Substitutions in a minibinder against a DUF192 protein

The target is a DUF192 domain-containing protein from Candidatus Altarchaeales.

Target sequence: MMKIVNKTRRFTIAEDAEFAKTFFQRFRGLMLSKPRNLVIVATKETIKHTTIHTCFMRFPLNVLWLNSDLEVVCGAKKTGNWRIFKPDKPAKYVVEIGVGNIKNTKVGDRIEFVE

Starting binder sequence: GADPIGDFKSPEEAIAVLKFVKQRLEEVREEKEKGENVEEQAYGVLRLLDVLEKFLKEDGLKNEEVKELIEEIRSIAREMLQ

In silico complex, binder last:
Amino acid sequence: MMKIVNKTRRFTIAEDAEFAKTFFQRFRGLMLSKPRNLVIVATKETIKHTTIHTCFMRFPLNVLWLNSDLEVVCGAKKTGNWRIFKPDKPAKYVVEIGVGNIKNTKVGDRIEFVE
Amino acid sequence: GADPIGDFKSPEEAIAVLKFVKQRLEEVREEKEKGENVEEQAYGVLRLLDVLEKFLKEDGLKNEEVKELIEEIRSIAREMLQ
């Protein structure tokens, strides 16, 4: 479990989040789950491998895409279900927030994962 | 579920994912049989399959077994739209 912090704006986005470690955890994500927070780590910094779906979701998500330097490259608030979302630029991390608040997080903000 | 699509290492991973999707879609079909409107879910799965198929092809992981499973799931989703 880890905390997700917006270092640039000095606030906590989420108190508890998990890394999706296995391939299947990454695909399944938060499908059919109660509201939770997840960080997905792609094998490569790309648009393709950080493209996500919201099929079978039970709650809306706030999403941040981060590059390898943990800087925000793209975001989506209150994503609708049964859709496909992709970042505008290559990303390494997808931060999915079901319990928390991204507040005024902007492109270029630096994010920290605190274990 | 907002999960990276197309980060597969093998056809076996693709088959496992597709079987998972099929099982979930069969549960949605049961909701249709109870009278629920499931059009959004059916279209959502069809969109997901289009992206999965594209990514698998680009990665050289689409084989005959994967293709057959994708078409089976499409058939289920399309039936739900009738």

All structures and binding changes described here are computed predictions, not laboratory measurements.

1. The first trial puts E40D and D59E into the starting design, our initial template. In the binder's second helix, Glu40 rests against target Trp82 and Asp59 forms a salt bridge with target Lys48. The variant is predicted to associate far less readily, so the template stays. No reliable bound arrangement emerges, which leaves no contacts to explain the loss or to separate the two substitutions.

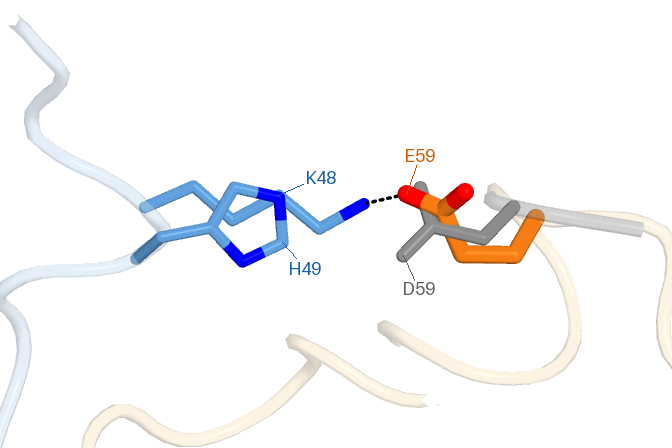
Close-up of D59E near target Lys48 and His49, with the old side chain gray, the new one orange and target residues blue. In every panel, a dashed line is a polar contact in that particular model; a bond that most other predictions lack is treated as absent in the text.

2. A2P and L48K come together. Binder Ala2, in the N-terminal loop, shares a backbone hydrogen bond with target His53, while Leu48, in the second helix, lies against target His53, Cys55 and Ile84. The pair severely impairs predicted binding and is dropped. The binder cannot be placed with confidence. Proline lacks a backbone NH and lysine brings charge to a largely nonpolar patch, so either could be responsible.

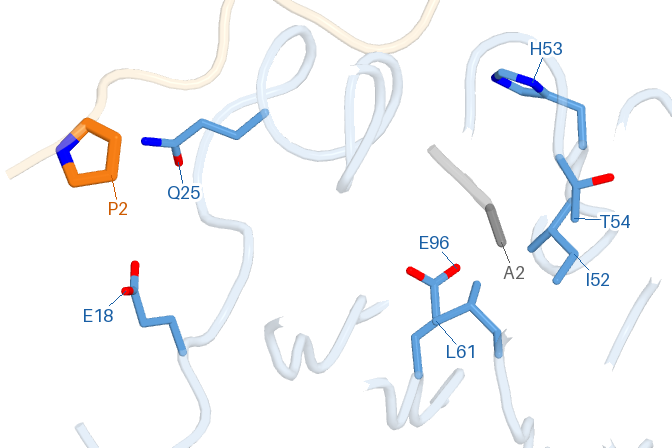
A2P, with the variant laid onto the earlier design's pose, near target Ile52, His53, Thr54 and Glu96.

3. D7T and K9E both alter the binder's loop. Asp7 forms a salt bridge with target Arg26, hydrogen-bonds to Thr43 and touches His49; binder Lys9 has no steady partner. Predicted binding improves, and the variant becomes the template. Thr7 simply leans on target Arg26, Glu9 makes no lasting contact, and binder Val21 leaves target Phe27. These contacts do not explain the gain, and neither substitution can be credited alone.

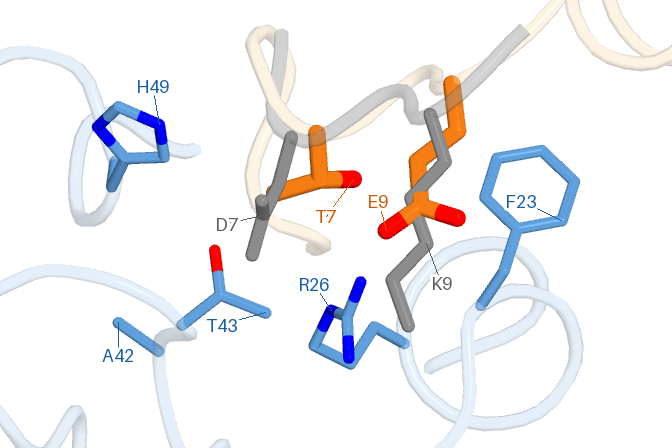
D7T and K9E with target Phe23, Arg26, Thr43 and His49.

4. G1I adds a side chain to the binder's first residue, whose backbone hydrogen-bonds to that of target Leu30. The predicted outcome is a loss, and the template keeps glycine. Ile1 touches target Gly29 and Leu30, but the hydrogen bond is gone. A side chain branched so near the backbone may be awkward to fit here.

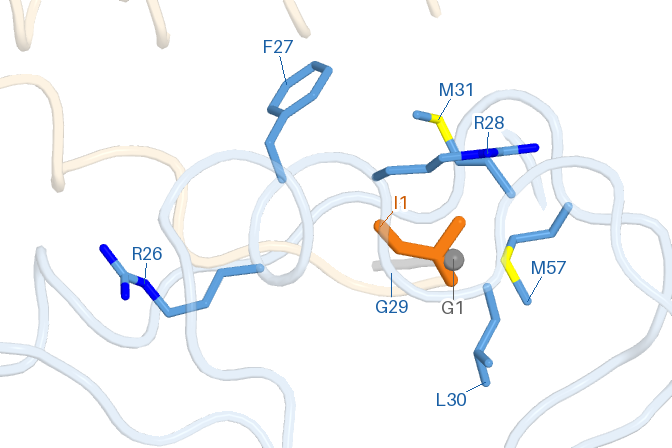
G1I beside target Gly29, Leu30 and Met31.

5. R47L and F55L change the binder's second helix. Arg47 hydrogen-bonds to the backbone of target Trp82, close to the like-charged Arg83, and binder Phe55 covers target Lys48 and Thr51. This variant is predicted to associate far less readily than the template and is set aside. Leu47 meets target Ile84, which binder Val51 no longer reaches, and Leu55 retains only target Lys48. Relieving the charge repulsion apparently cannot make up for the lost hydrogen bond and packing.

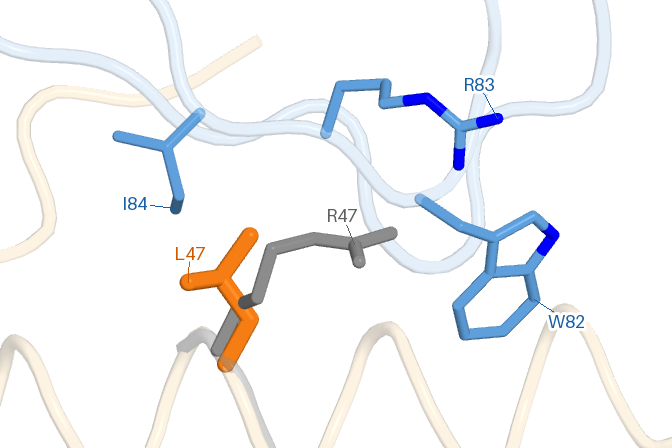
R47L with target Trp82, Arg83 and Ile84.

6. F55M alone replaces the binder ring lying over target Lys48 and Thr51. Swapped into the template, it impairs predicted binding and is not kept. Met55 reaches both partners, while binder Ala2 gains a backbone hydrogen bond to target Glu96 and binder Val21 regains target Phe27. The contacts give no clear reason for the decline; perhaps a flat, rigid ring fits this surface better than an aliphatic chain.

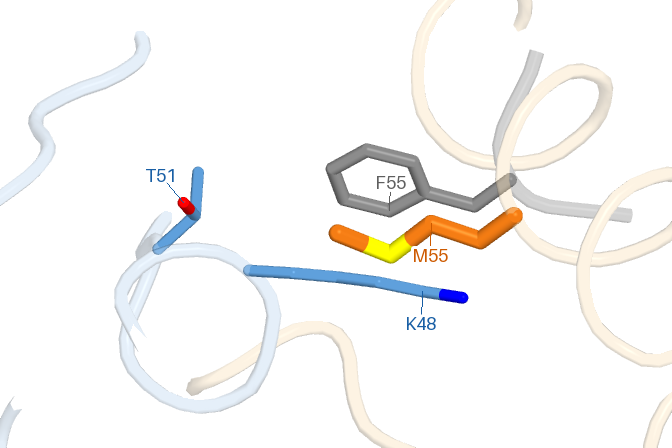
F55M with target Lys48 and Thr51.

7. Next are D3F and E13Q. Binder Asp3 touches target Arg26 and Phe27 and hydrogen-bonds to His53; Glu13, in the binder's first helix, touches target Phe23. Predicted binding improves, and both substitutions enter the template. Phe3 settles among target Phe27, Thr51, Ile52, His53 and Ile84, pairing its backbone with Thr51, and Gln13 spans target Phe23 and Phe24. Burying a ring in place of a carboxylate is a plausible benefit, though the trial does not isolate it.

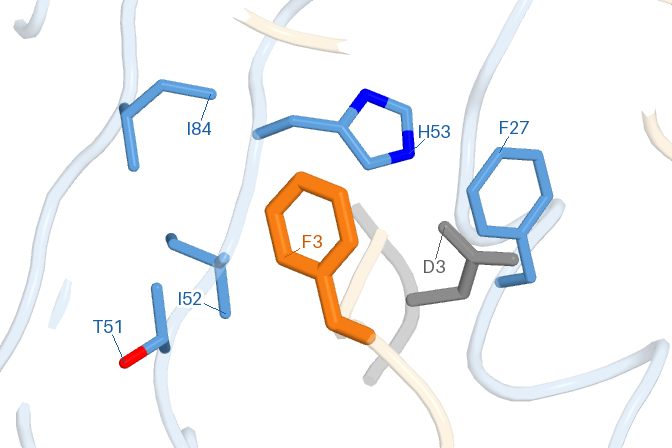
D3F, with the earlier binder laid onto the variant's pose, among target Phe27, Thr51, Ile52, His53 and Ile84.

8. V21S and L48W affect both binder helices. Val21 now contacts target Phe56, and Leu48 contacts target His53 and Cys55. Relative to the template, the predicted result is a loss, so neither is retained. Ser21 only grazes target Phe56, Trp48 keeps just target His53, and binder Arg24 parts from target Leu32. Serine probably offers too little nonpolar surface, and tryptophan may be too bulky to seat well.

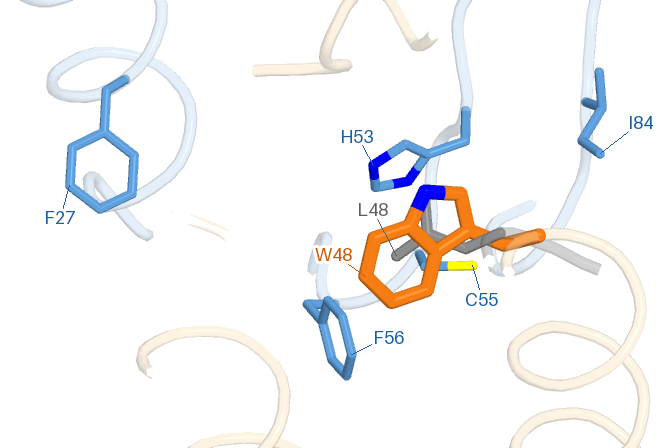
L48W near target Phe27, His53, Cys55, Phe56 and Ile84.

9. G1M is paired with L48M. In the current template, Gly1 shares a backbone hydrogen bond with target His53, and Leu48 sits on target His53 and Cys55. The variant is predicted to associate more readily and becomes the template. Met1 pairs its backbone with target Gly29 and nestles among Arg36, Leu38, Phe59, Leu61 and Glu96. Binder Phe3 takes over the bond to target His53 and adds Leu30, while Met48 keeps leucine's partners. Unbranched methionine seems to reach a pocket that Ile1 did not, although position 48 may also contribute.

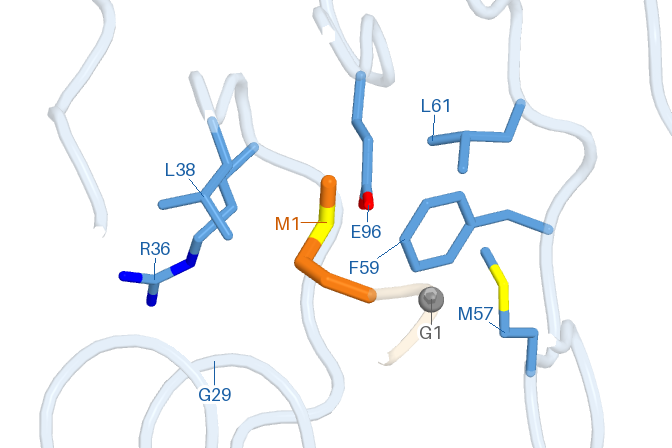
G1M, with the earlier binder laid onto the variant's pose, among target Gly29, Arg36, Leu38, Phe59, Leu61 and Glu96.

10. Q13N and Q41V shorten two binder glutamines, which lie on target Phe23 and Trp82 respectively. Together they sharply impair predicted binding and are discarded. Asn13 still meets target Phe23, but Val41 only brushes target Phe56 and Trp82. Despite some gains elsewhere, binder Met1 and Ala2 lose their hydrogen bonds to target Gly29 and Glu96. Poorer cover of the tryptophan and a loosened N-terminus could both matter.

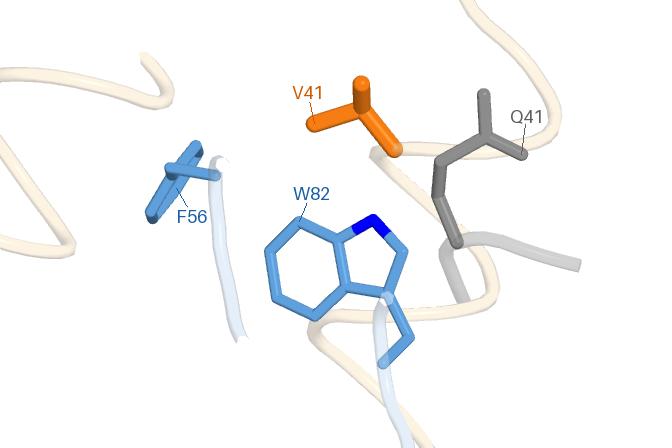
Q41V with target Phe56 and Trp82.

11. A2G removes the methyl group of binder Ala2, which touches target Ile52 and Thr54 and hydrogen-bonds through its backbone to Glu96. Predicted binding holds about steady, and the template keeps alanine. Gly2 preserves the hydrogen bond without the packing, and binder Phe3 slips off target Phe23. The methyl group therefore seems to contribute little.

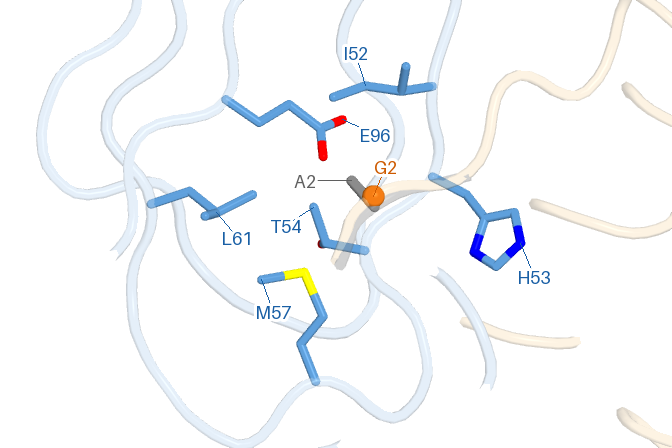
A2G near target Ile52, Thr54 and Glu96.

12. This trial combines P4T and R24Q. Binder Pro4 sits against target Arg26 and Ile40; binder Arg24 lies on target Phe56, near the positive Arg58. The computed outcome is a large loss, leaving the template unchanged. Thr4 contacts target Ile40, His49 and Thr50, and Gln24 stays on target Phe56. Binder Met1, however, loses its bond to target Gly29 and its contacts with Arg36 and Leu38. Proline may hold the loop in a shape that seats Met1, though R24Q could share the blame.

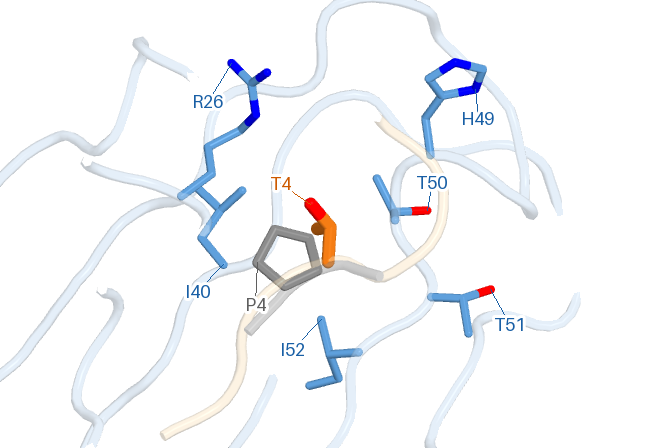
P4T with target Arg26, Ile40, His49 and Thr50.

13. P4R and Q13M replace that same proline, on target Arg26 and Ile40, and the binder glutamine on target Phe23. The variant is predicted to associate far less readily and is dropped. Met13 keeps its partner. Arg4 touches target Ile40 and His49 and hydrogen-bonds to the Val41 backbone, but brings its charge close to Arg26. Binder Met1 again loses its bond to target Gly29. Repulsion may contribute, but the feature shared with the previous trial is the missing proline.

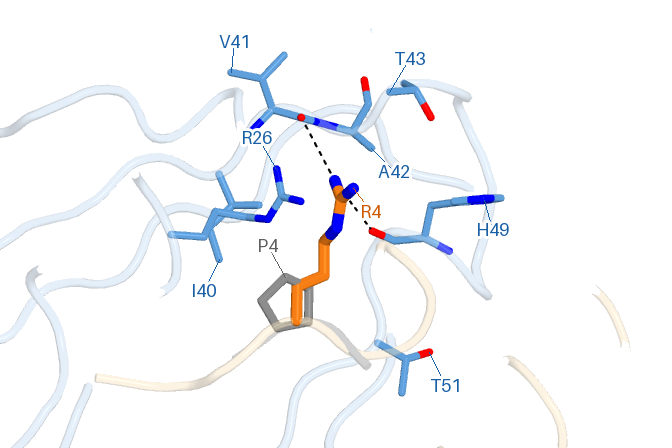
P4R with target Arg26, Ile40, Val41 and His49.

14. A2Y and E40S alter binder Ala2, beside target Ile52, Thr54 and Glu96, and binder Glu40, on target Trp82. They impair predicted binding, and the template stands. Tyr2 keeps alanine's partners, extends to target Met57 and Val63, and hydrogen-bonds to Thr79 and the Leu61 backbone. Ser40 scarcely reaches target Trp82, while binder Met1 and Phe3 lose packing against target Glu96 and His53 respectively. Those losses may outweigh whatever the tyrosine adds.

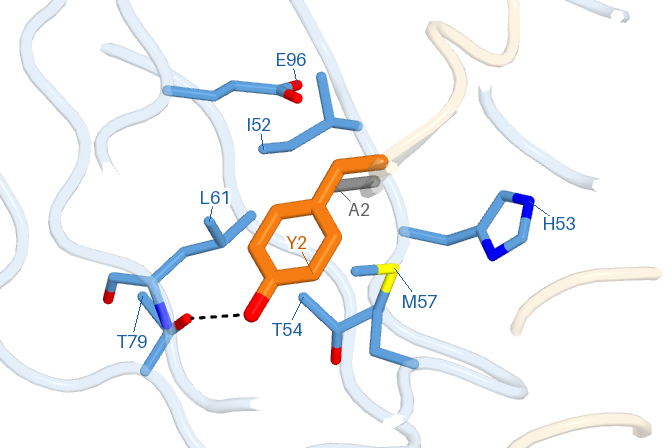
A2Y among target Ile52, Thr54, Met57, Leu61, Thr79 and Glu96.

15. A2F comes with F20M. Binder Ala2 has the same partners as before, and Phe20, in the first helix, lies against target Phe27, Leu30 and Met31. Predicted binding declines steeply, and neither is kept. Phe2 touches target Leu61 and Glu96 without the backbone hydrogen bond, Met20 loses target Met31, and binder Met1 gives up its bond to target Gly29 along with Arg36 and Leu38. As with tyrosine, a ring at position 2 may disturb its neighbor, though losing Phe20 could also be costly.

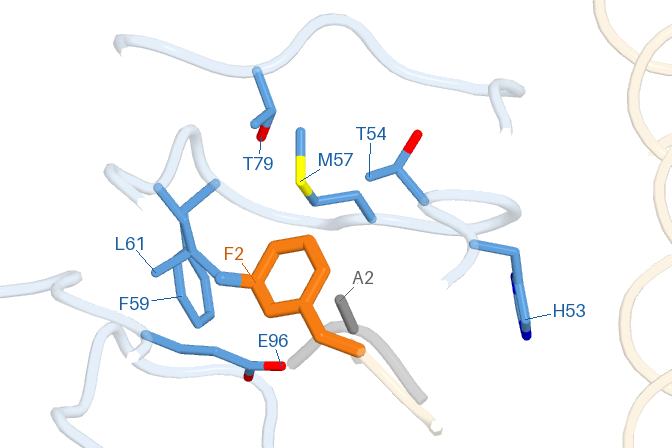
A2F near target Thr54, Met57, Leu61 and Glu96.

16. A16I enlarges a residue of the binder's first helix that touches target Phe27. The predicted outcome is essentially a wash, so the template retains alanine. Ile16 reaches target Phe23 as well as Phe27. There appears to be room, but little to gain on rings that other binder residues already cover.

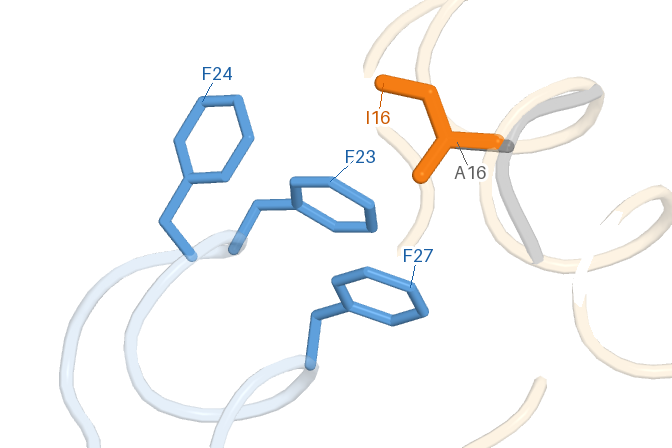
A16I with target Phe23, Phe24 and Phe27.

17. Q13E and Q41P revisit the binder glutamines on target Phe23 and Trp82. The variant is predicted to associate about as readily as the template, which stays in place. Both new residues keep those partners, and binder Leu25 and Val28 gain contact with target Phe56. Proline often disrupts a helix, but unlike Val41 it stays against target Trp82, which may help explain the tolerance.

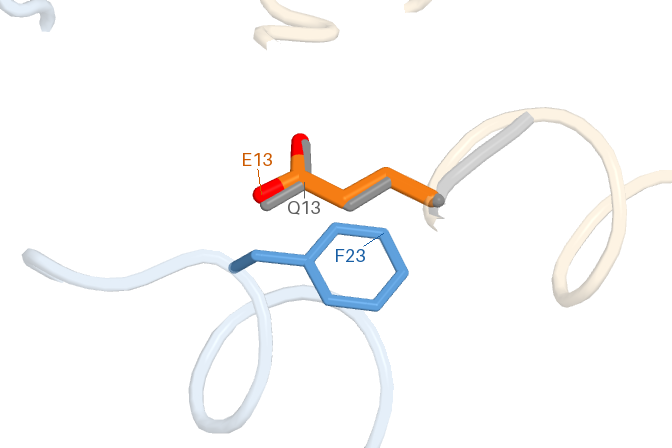
Q13E beside target Phe23.

18. T7D restores the starting residue at a binder loop position where threonine now touches only target His49. The substitution boosts predicted binding and joins the template. Asp7 keeps target His49 and hydrogen-bonds to both the side chain and backbone of Thr43, a likely source of the gain. In hindsight, trial 3 may have owed its improvement to K9E, or the remodelled loop may now present aspartate more favorably.

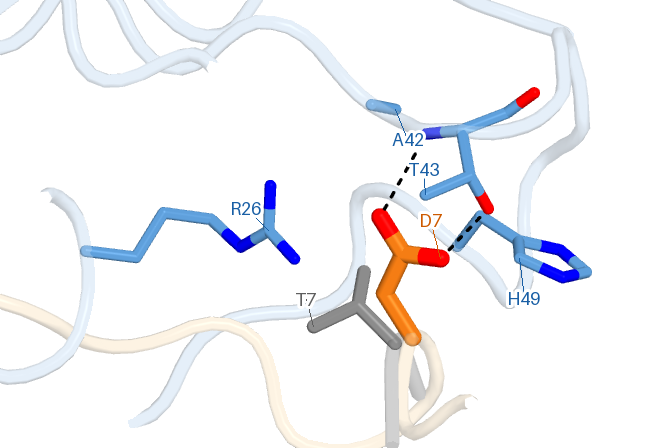
T7D with target Arg26, Ala42, Thr43 and His49.

The best design overall is the product of trial 18. It carries G1M, D3F, K9E, E13Q and L48M, has a confidently modelled interface, and is predicted to bind far better than the start.

Final binder sequence: MAFPIGDFESPEQAIAVLKFVKQRLEEVREEKEKGENVEEQAYGVLRMLDVLEKFLKEDGLKNEEVKELIEEIRSIAREMLQ

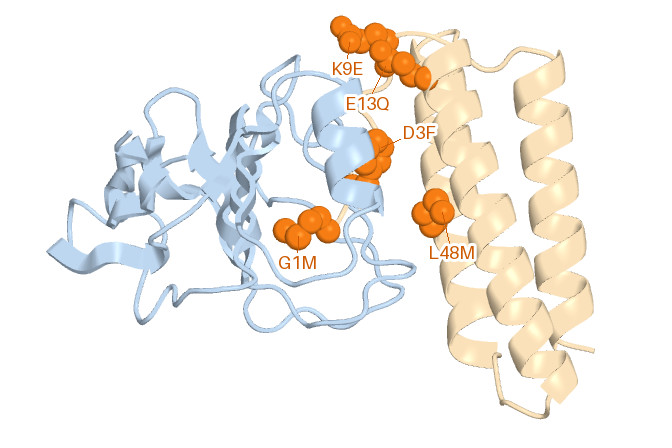
The whole final complex, with the target pale blue, the binder pale orange and side chains that differ from the start as orange spheres.

Against this target, the predictions favor an N-terminal loop that combines backbone hydrogen bonds with nonpolar packing. Binder position 1 suits a long, unbranched methionine reaching target Leu38, Phe59 and Leu61. Position 2 is best kept small, position 3 aromatic and position 4 proline. The backbones of binder residues 1, 2, 3 and 5 then bond to target Gly29, Glu96, His53 and Thr51 respectively. Binder Asp7, facing target Thr43, is the only gain traced to a single substitution.

Along the helices, the favored designs keep binder Phe20 on target Phe27, Leu30 and Met31, and nonpolar Val21 on target Phe56. Binder positions 40 and 41 cover target Trp82, while binder Arg47 donates a hydrogen bond to its backbone. Methionine or leucine suits binder position 48, and aromatic Phe55 works alongside acidic Glu58 and Asp59 around target Lys48.

The predictions argue against isoleucine at binder position 1 and an aliphatic residue at 55. With less certainty, because the substitutions came in pairs, they also disfavor rings at 2, replacing Pro4 or Arg47, lysine or tryptophan at 48, and side chains that withdraw from target Trp82. Added contacts alone do not ensure better predicted binding, especially when the N-terminal loop is unseated.